# Side-chain substitutions in a minibinder designed against Yarrowia LSm6

The target was the U6 snRNA-associated Sm-like protein LSm6 from an unclassified Yarrowia.

Target sequence: MSSTDKVRYDPSSFLGEISGKKVNVRVSTGTTFSGVLQSVDGYMSIVLENAEELVDDKVVGIYDDDVFIRGNNVLYVAAADK

Starting minibinder sequence: SEEEREEYLRRRREEMIEKLEEMLEKLRELGLENTAEYKRVERFLEFLKEYGKENPQMGFIEKVIFSIYESEAEKLIEEAEQ

Predicted starting complex, target first:
């Protein structure tokens, strides 16, 4: 069972804590995706809900479906206000 | 090479640890050790120090957690210094 492997230092608890936060994801192409963090997985993907694409702080796209961002493109992820 | 990649990942983890330790010290200097931000950083730092090299996929997950916790703590520090 997983209880001994996951009691104190399981990354799942950290992933659960950050899930649902509003975040800004800066990607290597120079744009930012702002949305609600749905998941981060071991396949190096970030999934955002209700994402907007920003260039120079201006909305250039709004996404009704989940947005998948490949981790190798991610420069940083920041908590967004409120 | 495989050995060079592992050494690179190990150095990146060490850099995260150093940055988190510096952040905890700054938060303490500002009297912020009872905040949620401090406790999140402290818990994640303990996790990184205990984490082995058995799960290379953790590198991206760790980067995301680090980025979010760092951004939250930096916002708190900035507010406290204003």
């Amino acid at each position: 069972m997983s209880s001994t492997d996951k009691v104190r230092y399981d990354p799942s608890s950290f992933l659960g804590e950050i899930s649902g936060k509003k975040v800004n994801v800066r990607v290597s192409t120079g744009t930012t995706f702002s949305g609600v963090l749905q998941s981060v997985d071991g396949y190096m993907s970030i999934v955002l809900e209700n994402a907007e694409e920003l260039v120079d702080d201006k909305v250039v796209g709004i996404y009704d479906d989940d947005v998948f961002i490949r981790g190798n493109n991610v420069l940083y992820v920041a908590a967004a206000d409120k | 090479s495989e050995e060079e990649r592992e050494e690179y990942l190990r150095r990146r983890r060490e850099e995260m640890i150093e940055k988190l330790e510096e952040m905890l010290e700054k938060l303490r200097e500002l009297g912020l050790e009872n905040t949620a931000e401090y406790k999140r950083v402290e818990r994640f730092l303990e996790f990184l120090k205990e984490y082995g090299k058995e799960n290379p996929q953790m590198g991206f997950i760790e980067k995301v957690i680090f980025s979010i916790y760092e951004s939250e703590a930096e916002k708190l520090i900035e507010e406290a210094e204003q």

Nothing was measured experimentally; all structures and effects on binding are computational predictions.

Step 1. Binder tyrosine 69, in helix 3, was changed to tryptophan. Predicted affinity fell sharply relative to the template (the best design so far, here the starting sequence). Tyrosine had packed against target Phe14, Glu17 and Ile18 and hydrogen-bonded to Glu17. Tryptophan kept the packing but not the bond, and binder Arg43 replaced Arg40 in pairing with Glu17. An aromatic ring alone was apparently insufficient.

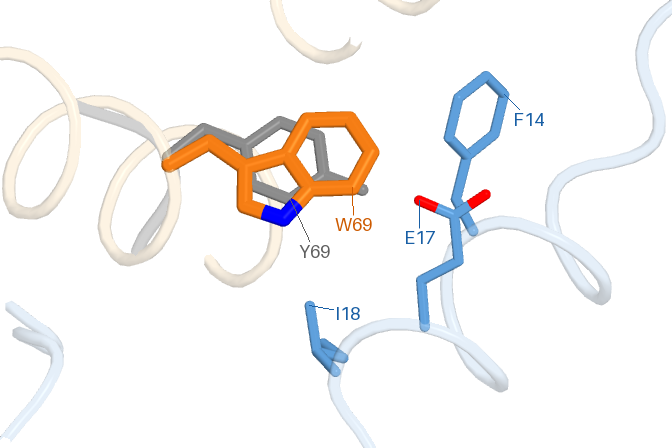
Tyrosine 69 (gray) to tryptophan (orange), with target Phe14, Glu17 and Ile18 (blue). In every panel, a dashed line is a polar contact in that particular model; some don't hold up in repeat predictions, and the text doesn't count them.

Step 2. With valine 64 to alanine in helix 3, the binder was predicted to fall far short of the template. Valine had rested against target Val40, Ile46 and Val77, whereas alanine reached only Val77. The shorter side chain probably left this hydrophobic patch underfilled, and new contacts from binder Ser67 did not compensate.

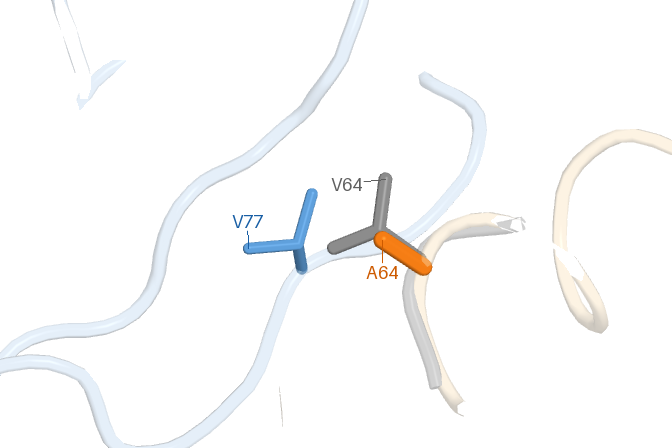
Valine 64 to alanine, with target Val77 and the old binder laid onto the new pose.

Step 3. Glutamate 72 to aspartate in binder helix 3 was expected to lower affinity. Both acids formed a salt bridge with target Lys21, but only glutamate also packed against target Ala79. Since the charge was conserved, the cost may have come from the reach lost with one methylene group.

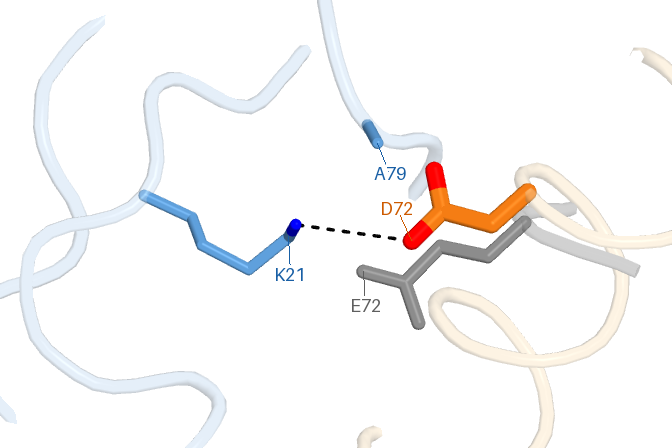
Glutamate 72 to aspartate, with target Lys21 and Ala79.

Step 4. Phenylalanine 60, in binder helix 3, was changed to methionine. Predicted affinity worsened. The ring had covered target Val40, Met44, Ser45, Ile46, Gly71 and Val74, while methionine touched only Gly42 and Met44. Binder Lys63 also lost its hydrogen bond to the backbone of target Val74. A flexible chain seemed unable to fill the space of a broad, flat ring.

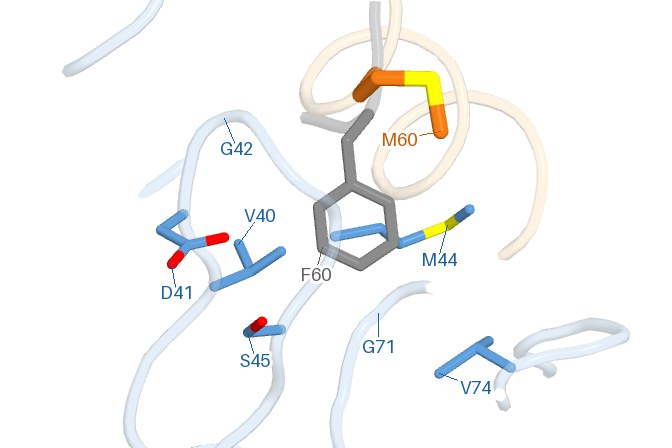
Phenylalanine 60 to methionine, with target Val40, Asp41, Gly42, Met44, Ser45, Gly71 and Val74.

Step 5. With tyrosine 69 to glutamate in place, the binder was predicted to underperform the template severely. The packing against target Phe14, Glu17 and Ile18 disappeared, and the hydrogen bond to Glu17 gave way to a close approach of negative charges. Lost packing and repulsion probably both contributed.

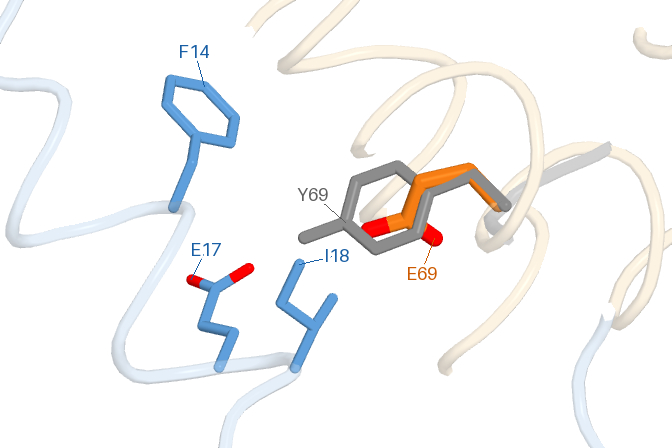
Tyrosine 69 to glutamate, with target Phe14, Glu17 and Ile18.

Step 6. Serine 67 to glycine in binder helix 3 was expected to raise affinity, and the variant became the template. Serine had packed against target Val77; glycine only grazed Val77, Ala78 and Ala79. Removing the side chain may have relieved crowding or spared a hydroxyl from burial against this strand, although no new interaction clearly accounted for the gain.

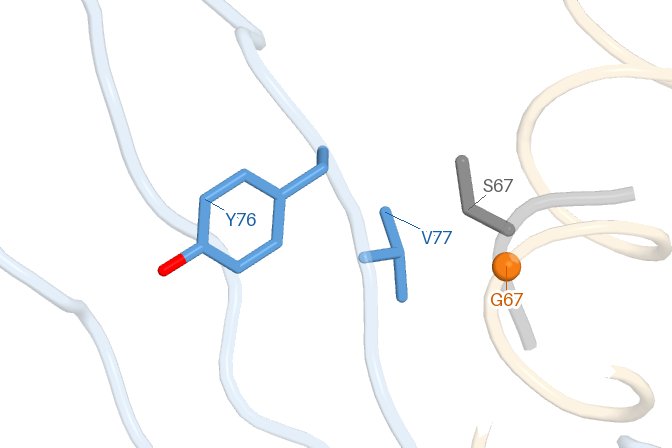
Serine 67 to glycine, with target Tyr76 and Val77.

Step 7. Serine 71, in binder helix 3, was changed to tyrosine. Predicted affinity declined. Serine had touched target Ala78 and hydrogen-bonded to the backbone of Ala79. Tyrosine packed against both alanines and bonded to target Asp81 instead, while binder Glu72 lost contact with Ala79. The added contacts apparently did not repay the loss of a small side chain bonded to the strand.

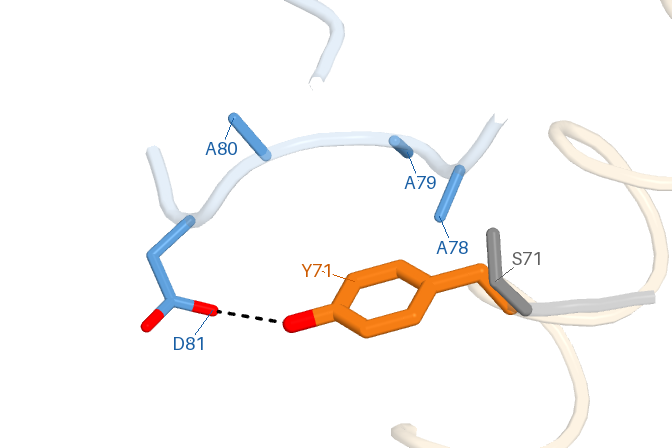
Serine 71 to tyrosine, with target Ala78, Ala79, Ala80 and Asp81.

Step 8. With lysine 53 to tyrosine in a loop, the binder was predicted to roughly match the template, which was retained. Neither side chain made a lasting contact with the target, which probably explains why so different a residue was tolerated. Binder Met58 lost its contact with target Pro11 at no evident cost.

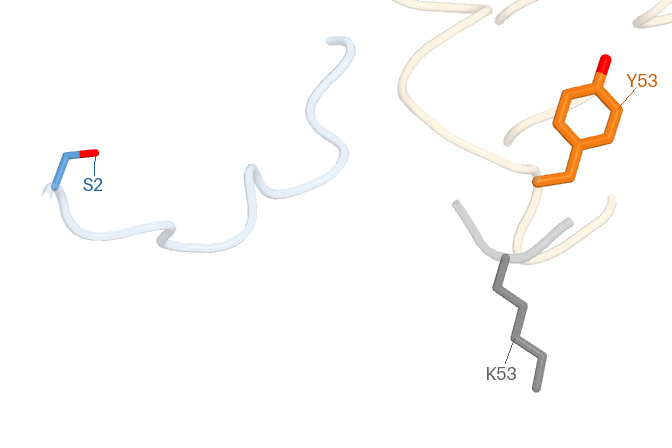
Lysine 53 to tyrosine, with target Ser2.

Step 9. Glutamate 62 to leucine in binder helix 3 was expected to raise affinity, and it was carried forward alongside Gly67 in the new template. Glutamate had hydrogen-bonded to target Tyr9, whereas leucine made no persistent target contact. Nearby, binder Ile65 gained packing against target Leu15. The benefit was therefore probably indirect, perhaps because leucine favors helical structure and helped seat its neighbors.

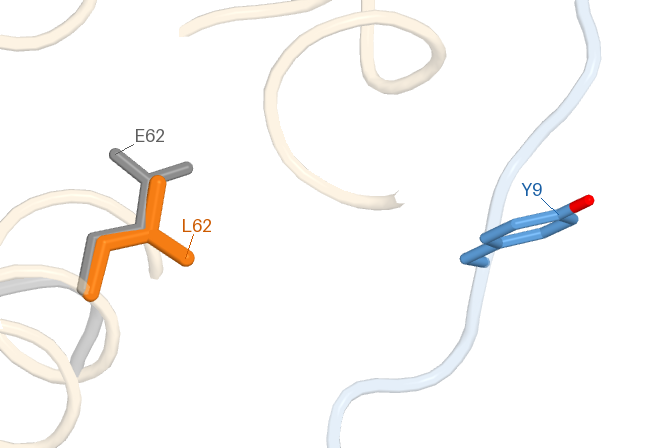
Glutamate 62 to leucine, with target Tyr9.

Step 10. Isoleucine 68, in binder helix 3, was changed to glutamine. Predicted affinity dropped steeply. Isoleucine had nestled among target Ile18, Val23 and Val77, where a helix meets the strands. The variant could not be placed reliably on the target, so its contacts were unknown. A polar amide would presumably find few hydrogen-bonding partners in this nonpolar pocket.

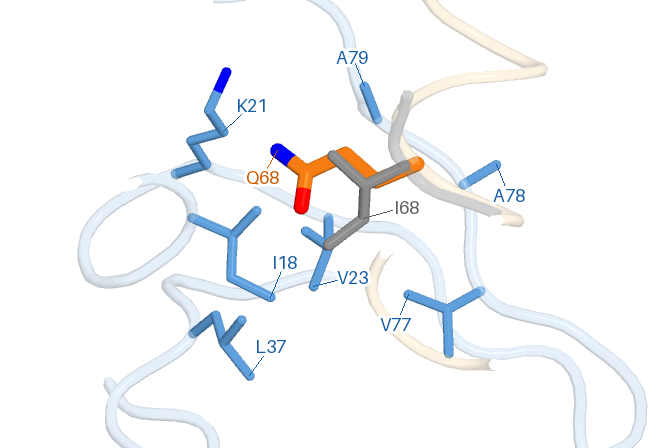
Isoleucine 68 to glutamine, laid onto the earlier pose, with target Ile18, Lys21, Val23, Leu37, Val77, Ala78 and Ala79.

Step 11. With lysine 75 to glutamine in helix 3, the binder was predicted to perform about as well as the template, and the substitution was not kept. A salt bridge to target Asp81 was exchanged for a hydrogen bond to the backbone of target Ala79. Either polar interaction seemed adequate near the target's C-terminus.

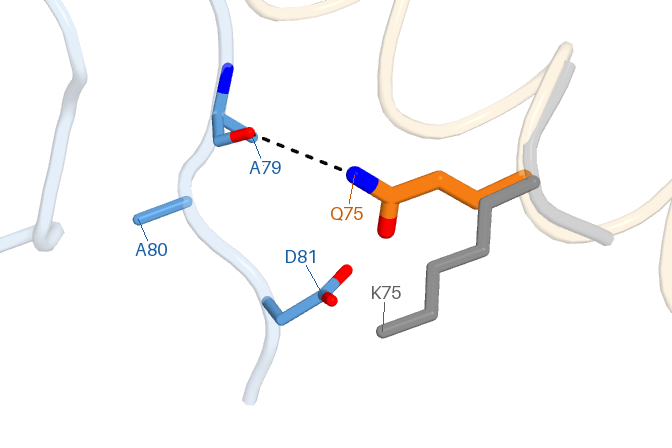
Lysine 75 to glutamine, with target Ala79, Ala80 and Asp81.

Step 12. Arginine 40 to asparagine in binder helix 2 was expected to leave affinity essentially intact, so the template stood. Arginine had packed against target Glu17 and formed a salt bridge with it, but also lay near the positive charge of target Lys21. Asparagine merely brushed Glu17. The attraction and repulsion it removed may have roughly cancelled.

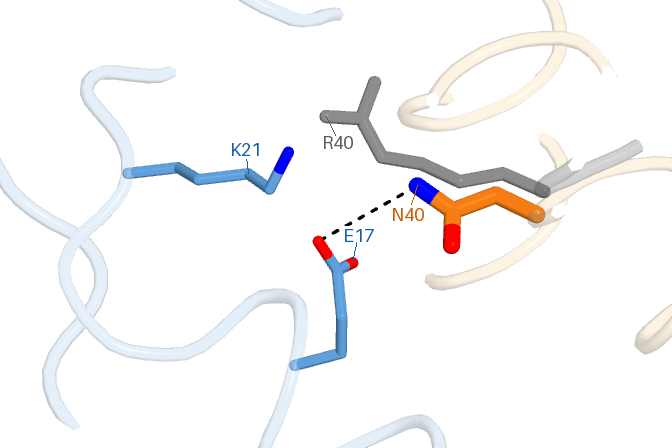
Arginine 40 to asparagine, with target Glu17 and Lys21.

Step 13. Binder serine 71 was changed to methionine. Predicted affinity worsened. Methionine packed against target Ala78 and Ala79 but could not reproduce serine's hydrogen bond to the Ala79 backbone. Tyrosine had lost the same bond in step 7, which suggested that the bond, the small size of serine, or both mattered more than extra packing.

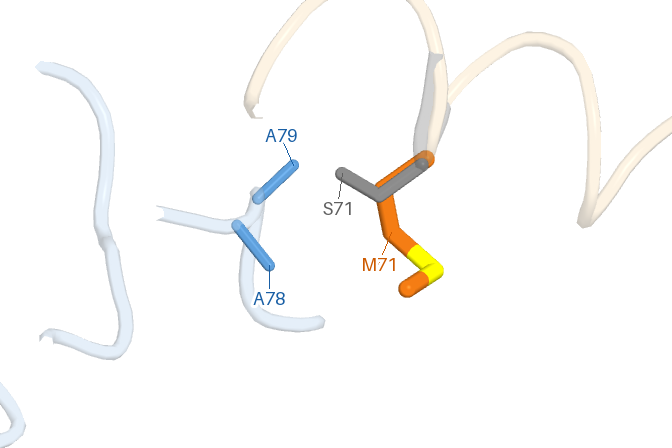
Serine 71 to methionine, with target Ala78 and Ala79.

Step 14. With tyrosine 69 to serine in place, the binder was predicted to rank far below the template. Serine offered a hydroxyl but made no sustained contact, leaving target Phe14, Glu17 and Ile18 without their partner. Together with the tryptophan result, this suggested that the site needed both a ring and a hydroxyl held within reach of Glu17.

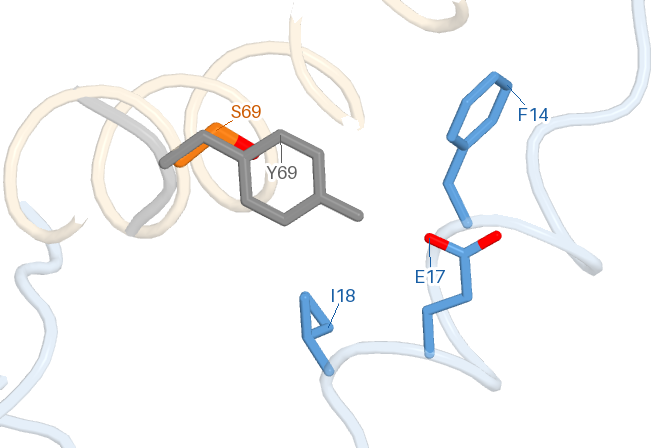
Tyrosine 69 to serine, with target Phe14, Glu17 and Ile18.

Step 15. Glutamate 50 to isoleucine in binder helix 2 was expected to leave affinity about the same, and it was not adopted. Glutamate had packed against target Tyr9, and isoleucine leaned on the adjacent Arg8 instead. One peripheral contact near the target's N-terminus appeared to be worth about as much as the other.

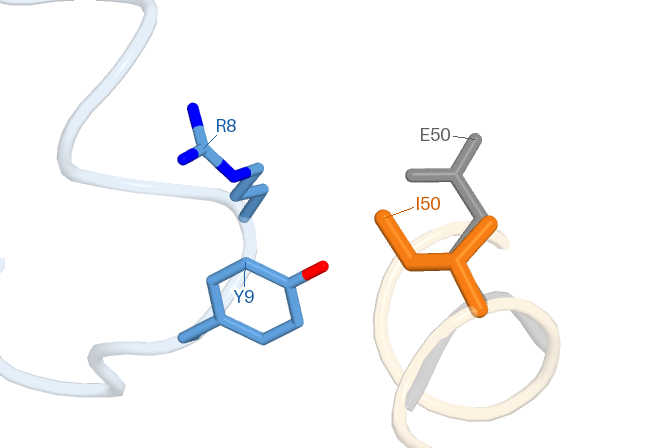
Glutamate 50 to isoleucine, with target Arg8 and Tyr9.

Step 16. Binder isoleucine 68 was changed to glutamate. Predicted affinity deteriorated greatly. As with glutamine, no trustworthy bound arrangement emerged to replace the one in which isoleucine packed against target Ile18, Val23 and Val77. Burying a carboxylate there would be costly, but the similar result with a neutral amide pointed to the loss of hydrophobic fit as the shared cause.

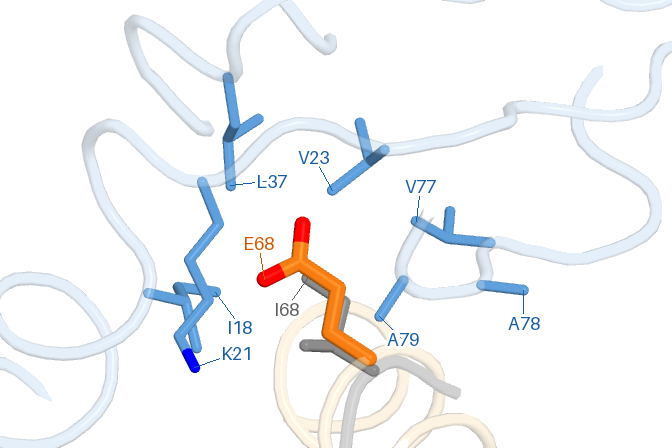
Isoleucine 68 to glutamate, laid onto the earlier pose, with target Ile18, Lys21, Val23, Leu37, Val77, Ala78 and Ala79.

Step 17. With phenylalanine 47 to valine in helix 2, the binder was predicted to underperform the template. Valine still touched target Tyr9, Pro11 and Phe14 but no longer reached Asp10, and binder Ile61 lost contact with Pro11. The larger ring probably covered this aromatic and proline surface more completely.

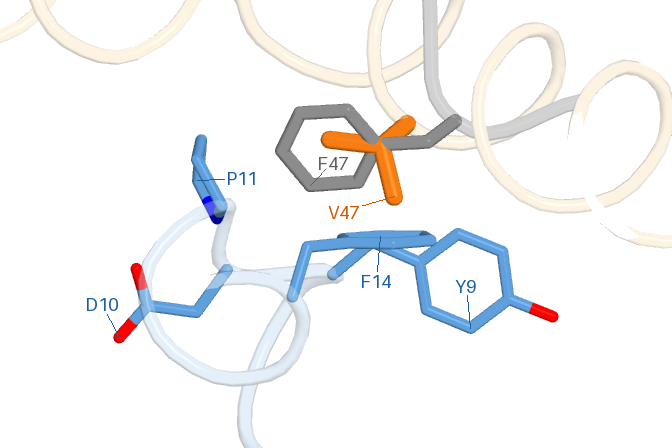
Phenylalanine 47 to valine, with target Tyr9, Asp10, Pro11 and Phe14.

Step 18. Tyrosine 69 to glutamate, now in the binder carrying Gly67 and Leu62, was expected to lower affinity drastically. As in step 5, an acid faced target Glu17, and the hydrogen bond and the packing against target Phe14 and Ile18 were lost. The gains elsewhere in helix 3 had evidently not made the tyrosine dispensable.

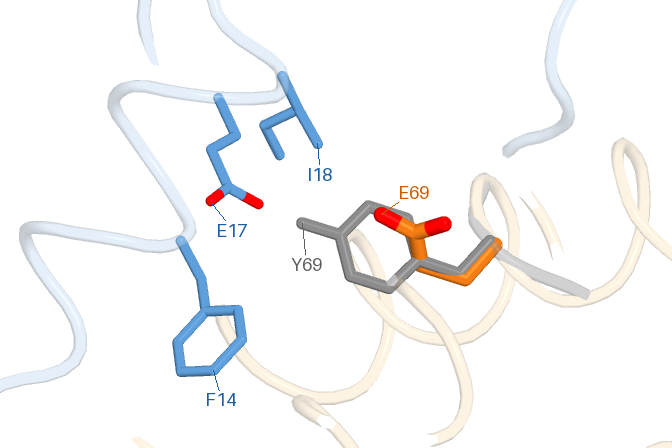
Tyrosine 69 to glutamate on the later template, with target Phe14, Glu17 and Ile18.

Step 19. Arginine 43, in binder helix 2, was changed to glutamate. Predicted affinity was roughly maintained, and the template was unchanged. Arginine had hydrogen-bonded to target Ser13 and packed against Phe14, whereas glutamate only skimmed Phe14. These contacts thus seemed minor, and loss of the Ser13 bond in steps 1, 2, 5, 14, 17 and 18 was unlikely to explain those declines.

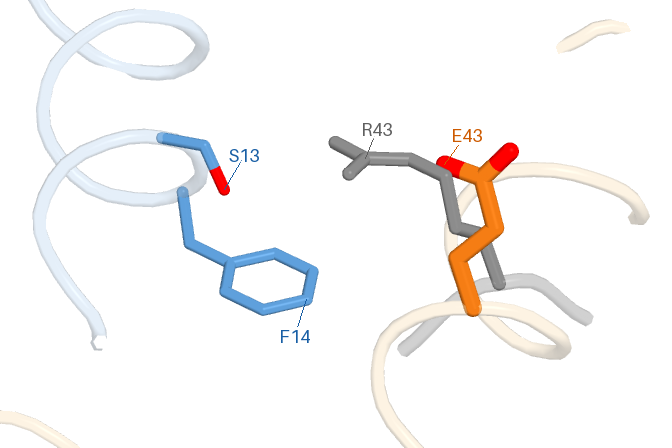
Arginine 43 to glutamate, with target Ser13 and Phe14.

The best design overall was the template reached in step 9, which combined serine 67 to glycine with glutamate 62 to leucine. It was predicted to bind far better than the starting design, with a confidently modelled interface.

Final minibinder sequence: SEEEREEYLRRRREEMIEKLEEMLEKLRELGLENTAEYKRVERFLEFLKEYGKENPQMGFILKVIFGIYESEAEKLIEEAEQ

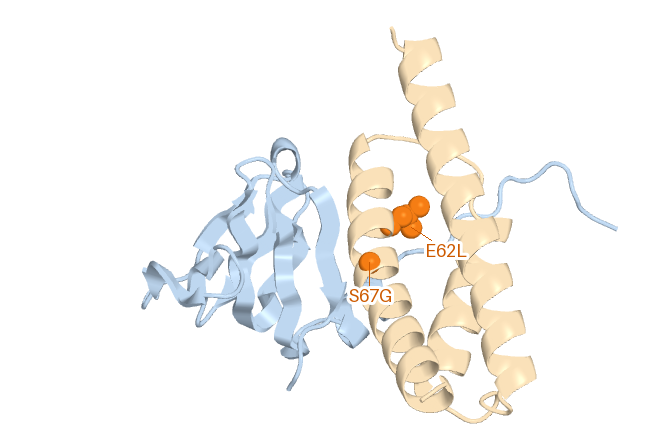
The whole final complex, with the target in pale blue, the binder in pale orange and the side chains that differ from the start as orange spheres.

The predictions favored an interface carried mainly by binder helix 3. Its hydrophobic face needed isoleucine at position 68 against target Ile18, Val23 and Val77, valine at 64 against Val40, Ile46 and Val77, and phenylalanine at 60 over the surface around Met44. Tyrosine at 69 was preferred to every alternative tried, probably because it both covered target Phe14 and Ile18 and hydrogen-bonded to Glu17. From helix 2, a phenylalanine at 47 was favored against target Tyr9, Pro11 and Phe14.

Along the target strand from Val77 to Ala79, the predictions favored small binder residues: glycine at 67 and a serine at 71 that could bond to the backbone. Glutamate was preferred to aspartate at 72, opposite target Lys21, and leucine to glutamate at 62, despite making no steady contact. Binder positions 40, 43, 50, 53 and 75 each tolerated the substitution tested. The changes to avoid, on these predictions, were polar or charged residues at 68, replacement of Tyr69 (including by an acid beside target Glu17), smaller or more flexible side chains at 47, 60 and 64, and added bulk at 71.